User: What is the target?

Model: It is an Actinomycetes protein of the polyketide cyclase/dehydrase/lipid transport family, possibly just one domain of it.

Target sequence: MTGVAPLPGAERGPHRAAHRTTVDHRSDGRHVVRRTVHAPPEAVWAVLADGWLYTAWVVGASRMRDVEDSWPAVGAKLHHSFGVWPAVLDDETQVVESEPQQLLRLIARGRPAGEAEVVVRLEALGADRTQVSIVEDVASGPGKVVPVAVRQPPIALRNSEALYRLALLAEGRWSGVSPETAENA

User: The starting design is this 67-residue minibinder: MSELIKIIAVFVLESADTIRSFKKRRDDDDDDDDEEDDEAEEEQLETLLKLIALALKLLKRLISSSQ

Predicted starting complex, target first:
């Protein structure tokens, strides 16, 4: 007897496109990576505000050693690693700007090309959806000698994956508080 | 010099992880109609692959010269 458990996730059609990331080019050459997240800005922010989740969505980040209690307030720091063993660098990420449910601006100091600035923006798209965008670039260090058109594509692809992971975390928290997902166990 | 080697190696390993995750994401969303989304990230993927190849050549050279 073959037991087949059909149905969940059997949806087809245009909703697949809503899961996709888009990448736009700014006039300064930076790439803006955008994704629609099926959770409200509060749920997305809850993930961003939990510094211990940073390595779960930021591609390349690992080994979270410390999250300052004030995270994500301006000046708060994360102490973690960047890279994949055995090529791992110590990294420190600090909040430069924090507007709850709207914007988080970070400076990461252990990236391969030097210091990187990461700006995550949230825009509500109704009651249960958020457009999240991320722009990242080298803020200082040897990576600045690399032309923007060359350094931005790898950054954007990595951040496309990061927004996918962020969406999974935010949607999971949002589903966990809904009646459907309160059926834990 | 060893810091430069480490930085390039981090780039290569992180990039490989990114490509693996991108392929997994594409497999999870697999459908006949997804060409537009694939094209949206294809430029970035092609550039990343070229940069990985360059980084591997540089890494080989730096490791050889650091003996």

Where does it sit?

Model: Two binder helices, joined by an acidic loop, lie against the target's helical stretch from Val150 to Arg165 and nearby strands and loops. All structures and binding effects described here come from computation rather than measurement.

User: What does Leu13Glu/Asp30Lys/Leu45Met do to binding?

Model: It is predicted to impair binding. In the start, Leu13 of the first helix rests on target Val84, Leu45 of the second touches target Leu157, and loop residue Asp30 has no steady partner. A charge beside valine may be unfavorable, but the variant has no reliable pose to check.

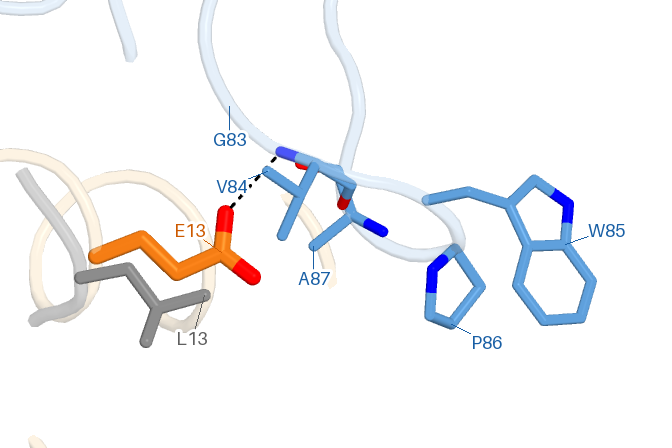
Leu13Glu near target Val84 and Trp85, with the old side chain gray, the new one orange and target residues blue. Only one of the repeated predictions is pictured each time, with dashes for its possible hydrogen bonds; the text goes by what most predictions agree on, which may be fewer bonds.

User: What is the expected outcome of Ala9Glu/Asp38Glu/Gln44Asn?

Model: Binding is likely impaired relative to the start. Ala9 grazes target Ala87 and Asp38 makes no lasting contact, while second-helix Gln44 lies against target Val23, Pro153 and Leu157 and hydrogen-bonds to His31. The shorter asparagine might fall short of these, though the variant's placement is uncertain.

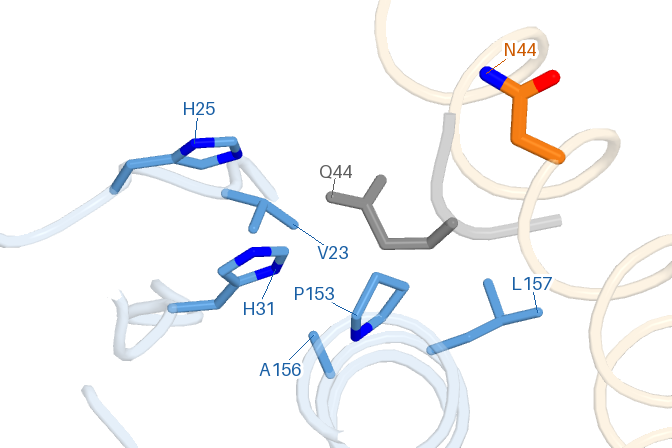
Gln44Asn laid onto the earlier pose, near target Val23, His31 and Pro153.

User: Would Leu45Ser/Leu48Thr/Leu51Ile tighten or loosen the grip?

Model: Likely neither, so the start remains the current lead. These second-helix leucines cover target Val150, Pro154 and Leu157. Shrinking two of them might seem costly, and without a dependable pose, the contacts cannot explain the tie.

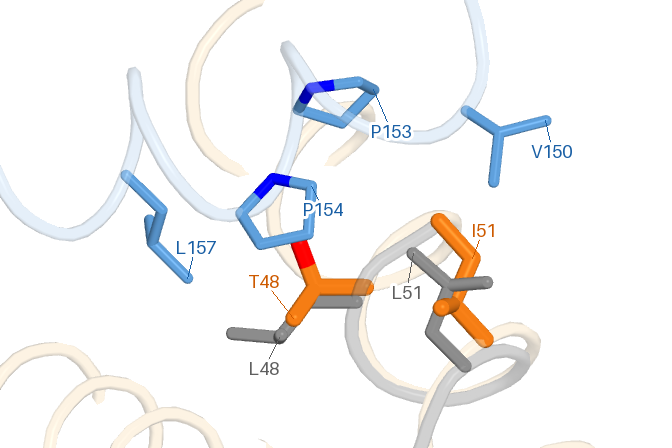
Leu51Ile and Leu48Thr beside target Val150, Pro154 and Leu157.

User: How does Glu14Gln/Glu41Asp/Leu48Phe affect binding strength?

Model: Predicted strength decreases. Glutamine cannot keep the salt bridge from Glu14 to target Arg158, aspartate shortens the side chain that hydrogen-bonds to target Ser160, and phenylalanine adds bulk by target Pro154. No trustworthy pose shows which matters.

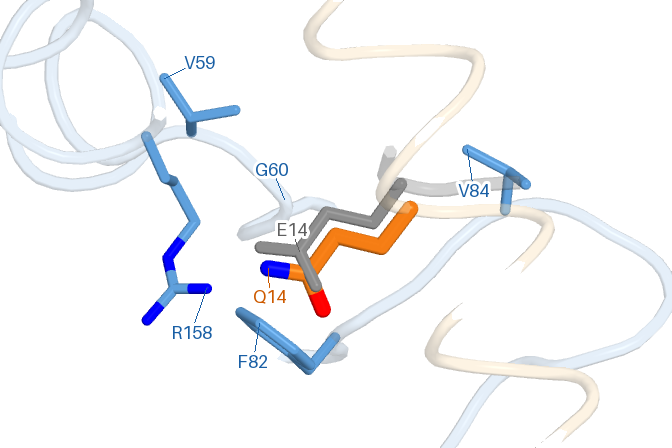
Glu14Gln near target Phe82 and Arg158.

User: Assume Leu13Gln/Thr18Ser/Ser21Ala is introduced. Is binding predicted to drop?

Model: Yes, it is predicted to drop. In the first helix, Leu13 turns polar beside target Val84, Thr18 loses a methyl group near target Leu157 and Arg158, and Ser21 loses the hydroxyl that bonds to target Arg165. Reduced nonpolar contact is a possible cause, but the pose is unresolved.

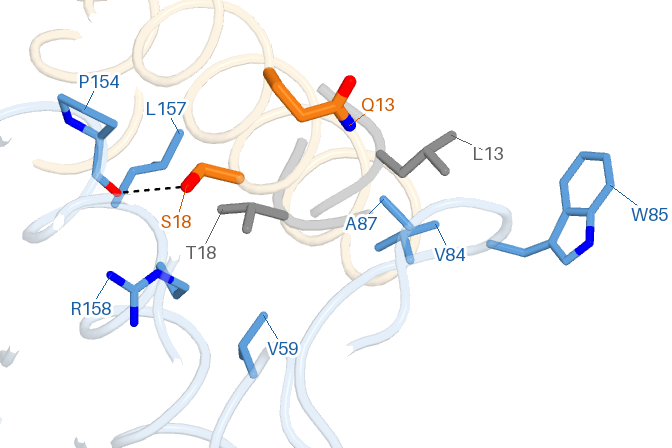
Thr18Ser and Leu13Gln with target Val84, Leu157 and Arg158.

User: Would Lys6Glu/Asp17Thr/Leu48Met disrupt binding?

Model: Yes, predicted binding suffers. Lys6 leans on target Leu89, Asp17 only brushes target Val59 and Arg165, and Leu48 meets target Pro154 and Leu157. The variant reverses one charge and removes another, but it has no clear placement and the cause stays open.

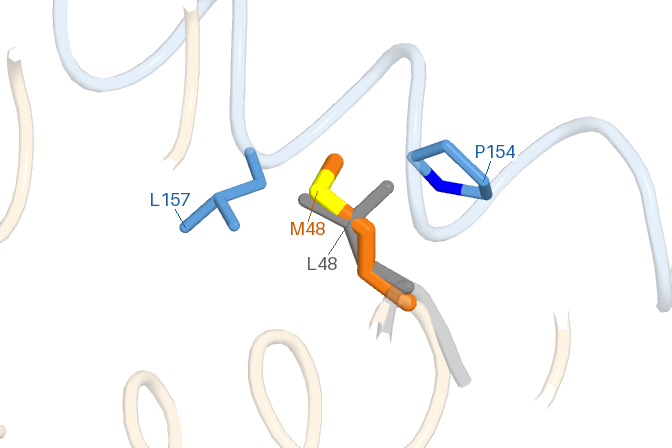
Leu48Met beside target Pro154 and Leu157.

User: What does Ile7Val/Glu14Asp/Asp29Ala do to binding?

Model: It leaves predicted binding about unchanged, and the start stays. Val7 still touches target Pro112, while Ala29 gives up only faint loop contacts. The shorter Asp14 keeps target Phe82 but loses the salt bridge to Arg158, which suggests that bridge contributes little.

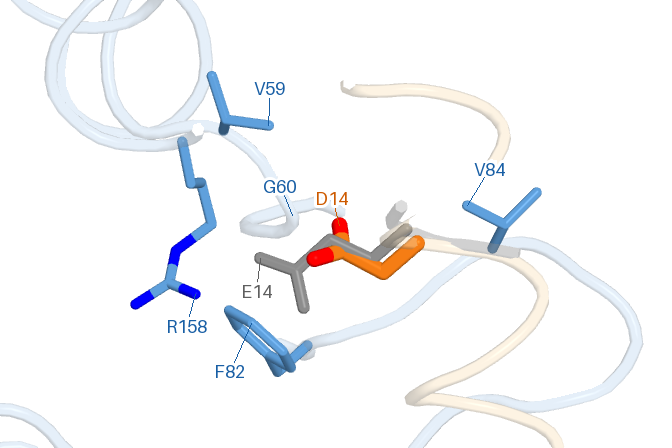
Glu14Asp near target Phe82 and Arg158.

User: What is expected of Ser21Leu/Asp29Glu/Glu41Leu relative to the current lead?

Model: Binding is likely much improved, and this variant becomes the current lead. Position 41 trades contact with target Leu157 and a hydrogen bond to Ser160 for packing against Thr21 and Val23, a surface that plausibly suits leucine better than a charge. Leu21 stays against target Glu161 without the bond to Arg165, and Glu29 reaches target Tyr164.

The binder also shifts, bringing Phe11 onto target Val150 and moving Ile7 from target Pro112 to Pro142, so no single substitution can take the credit.

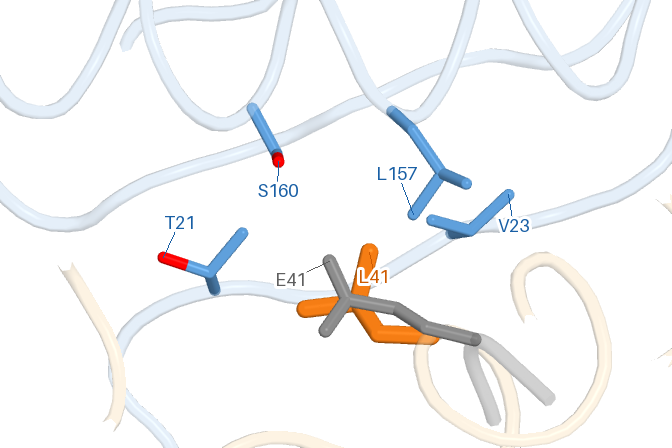
Glu41Leu among target Thr21, Val23, Leu157 and Ser160.

User: Would Glu3Asp/Asp32Glu/Leu45Ser tighten or loosen the grip?

Model: It is predicted to loosen it. Positions 3 and 32 have no steady partners before or after, and position 45 skims target Leu157 either way. Nearby, Gln44 loses a hydrogen bond to target His25, Thr47 leaves target Pro153 and Leu48 leaves target Leu157. The second helix may sit less snugly.

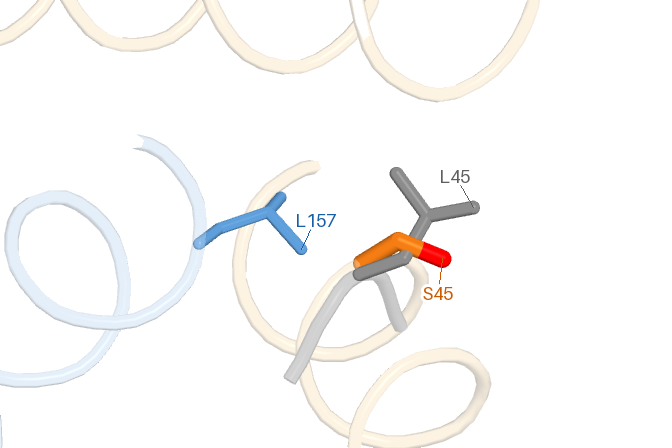
Leu45Ser beside target Leu157.

User: How does Lys6Phe/Asp38Glu/Leu48Thr affect binding strength?

Model: Predicted strength increases, making this the current lead. Positions 6 and 38 previously had no steady contact. Now Phe6 lies on target Pro112, a good match for an aromatic ring, and the longer Glu38 reaches target Thr21 and Leu157 and hydrogen-bonds to Ser160. Thr48 gives up target Pro154 and Leu157 and just grazes Val150.

As the pose shifts, Asp37 bonds to the backbone of target Val23, while Gln44 loses its bonds to target histidines. Asp38Glu also appears in an earlier, poorer variant, so its value may depend on context.

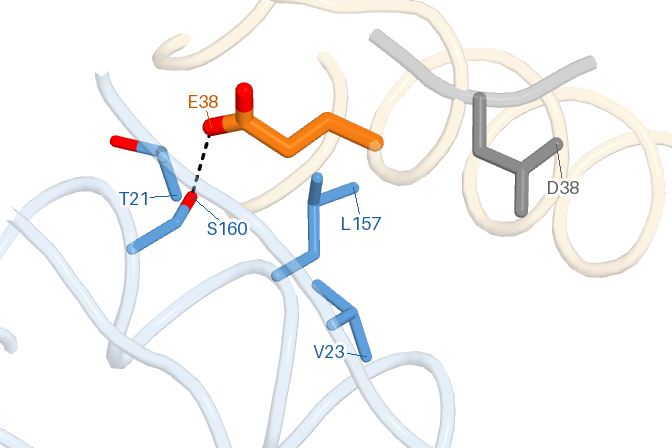
Asp38Glu near target Thr21, Leu157 and Ser160, with the old binder laid onto the new pose.

User: Assume Phe11Ile/Leu21Lys/Asp33Asn is introduced. Does predicted binding drop?

Model: Yes, sharply, and no credible pose remains. In the current lead, Phe11 covers target Val150 and Pro154, whereas Leu21 and Asp33 make only glancing contacts. Losing the large ring from that nonpolar patch is a plausible cause, though lysine near target Arg165 could also hurt.

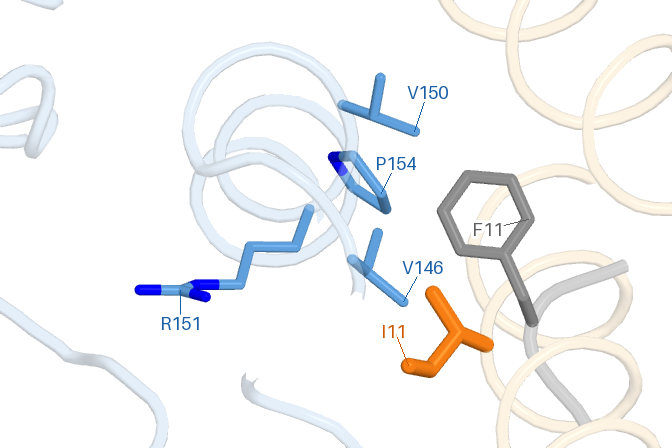
Phe11Ile beside target Val150, Arg151 and Pro154.

User: Would Asp32Glu/Asp34Val/Leu45Ser disrupt binding?

Model: No, it is predicted to enhance binding and becomes the current lead. Ser45 keeps leucine's contact with target Pro154 and adds a hydrogen bond to the backbone of Pro153. In the loop, Glu32 stays unengaged and Val34 gives up contacts with target His19 and Arg20. Ile7 regains target Pro112, while Leu13 leaves target Val84.

Asp32Glu and Leu45Ser both occur in an earlier variant that fares worse, so the shifted pose may be what lets serine bond, or Asp34Val may be contributing.

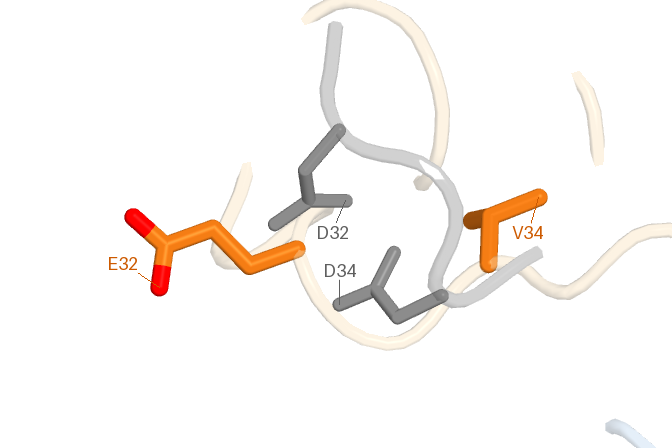
Asp34Val and Asp32Glu, with the old binder laid onto the new pose and no target residue close enough to draw.

User: What does Ile19Leu/Leu41Ile/Glu42Ala do to binding?

Model: It impairs predicted binding. Leu19 makes fuller contact with target Leu157, and Ala42 keeps touching it. Ile41, however, holds target Val23, Ala156 and Leu157 but loses Pro153, and Glu38 loses its bond to target Ser160. Isoleucine branches closer to the backbone and may fit this hollow less well.

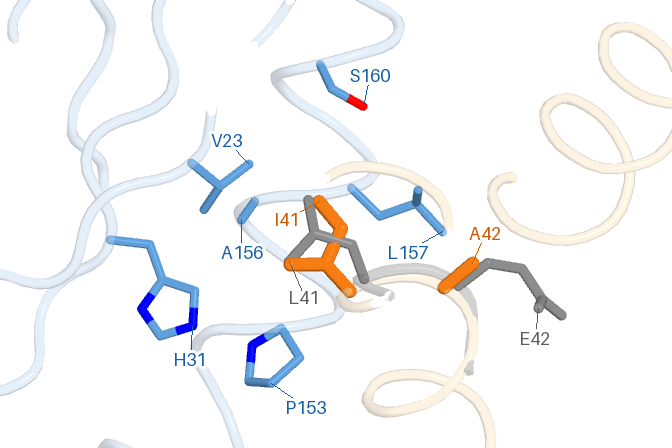
Leu41Ile and Glu42Ala near target Val23, Pro153, Ala156 and Leu157.

User: What is the expected outcome of Val10Leu/Glu14Val/Glu35Thr?

Model: Binding is likely improved, and this variant takes over as the current lead. Leu10 puts a larger side chain on the same target residues, Phe82, Ala87 and Leu89. Val14 keeps target Phe82 and exchanges Arg158 for Gly83, while Leu13 returns to target Val84. In the loop, Thr35 stays against target Thr21 and adds a hydrogen bond to its backbone. Both fuller nonpolar packing and that bond may help.

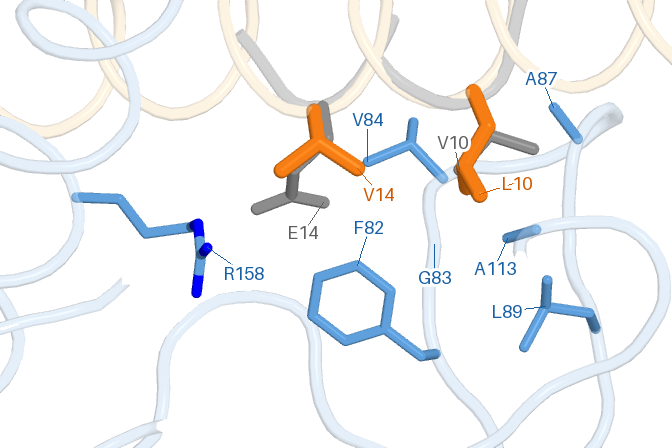
Val10Leu and Glu14Val against target Phe82, Gly83, Ala87 and Leu89.

User: Would Asp17Ser/Glu38Gln/Glu42Met tighten or loosen the grip?

Model: Probably neither, so the current lead stays. Ser17 has less contact with target Val84, Gln38 keeps target Thr21 but loses the Ser160 bond, and Met42 still meets target Leu157. Meanwhile Phe22 gains target Glu161, and Arg25 is no longer close to the like charge of target Arg35. These gains and losses may cancel.

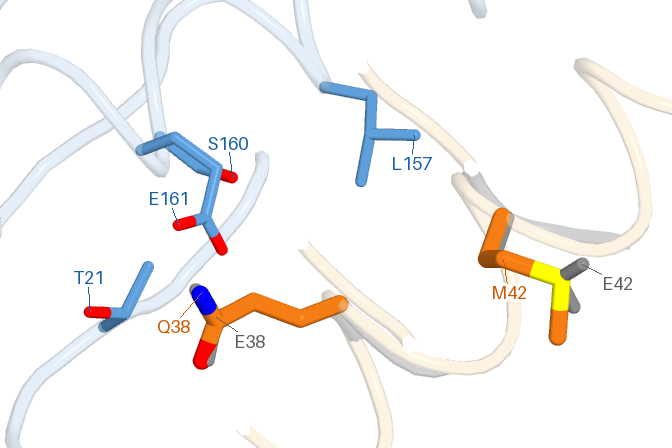
Glu38Gln and Glu42Met near target Thr21, Leu157 and Ser160.

User: How does Leu10Glu/Leu41Met/Ser45Trp affect binding strength?

Model: Predicted strength decreases greatly, with no reliable pose. Glu10 puts a charge where leucine meets target Phe82, Ala87 and Leu89. Met41 replaces the leucine nestled by target Val23 and Leu157, and Trp45 puts a bulky ring where serine bonds to target Pro153. Burying a charge and crowding the helix are both plausible causes.

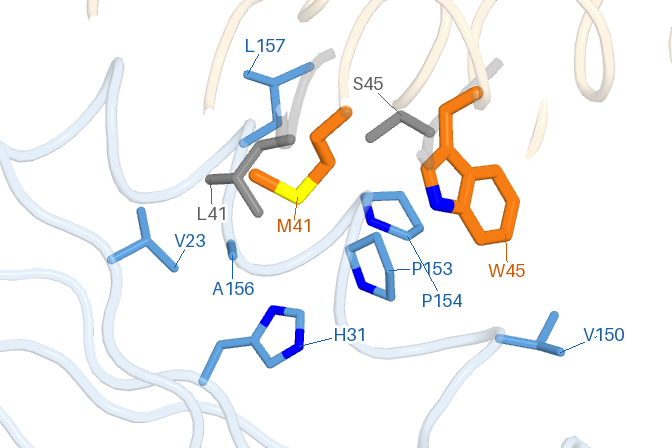
Leu41Met and Ser45Trp near target Val23, Pro153, Pro154 and Leu157.

User: Which design is best overall?

Model: The current lead, which has a confidently modelled interface and is predicted to bind far better than the start. It carries Lys6Phe/Val10Leu/Glu14Val/Ser21Leu/Asp29Glu/Asp32Glu/Asp34Val/Glu35Thr/Asp38Glu/Glu41Leu/Ser45 in place of Leu45, plus Leu48Thr.

Final sequence: MSELIFIIALFVLVSADTIRLFKKRRDDEDDEDVTEDEEALEEQSETTLKLIALALKLLKRLISSSQ

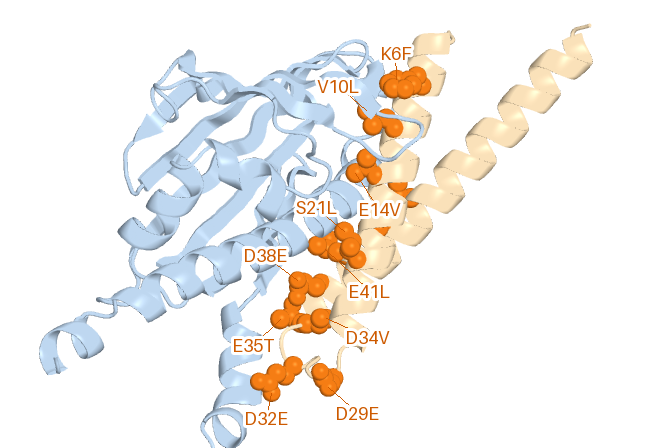
The final complex, with the target pale blue, the binder pale orange and side chains that differ from the start as orange spheres.

User: What does this target want from a binder?

Model: The predictions favor a nonpolar face on the first helix: Phe6 and Ile7 at target Pro112, Leu10, Leu13 and Val14 along target Phe82 to Leu89, and aromatic Phe11 at target Pro154. On the second helix, they favor Leu41 between target Val23, Pro153 and Leu157.

Around that core, they favor polar groups that reach the target's backbone: Thr35 to Thr21, Asp37 to Val23, Ser45 to Pro153 and Thr48 to Val150. Glu38 bonds to target Ser160, though that bond appears dispensable, as does a salt bridge from position 14.

They disfavor variants with a charge at binder position 10, a polar residue at 13, a smaller one at 11, isoleucine or methionine at 41, or a bulky ring at 45. Every substitution comes in a group, so these preferences remain inferences and may change with the pose.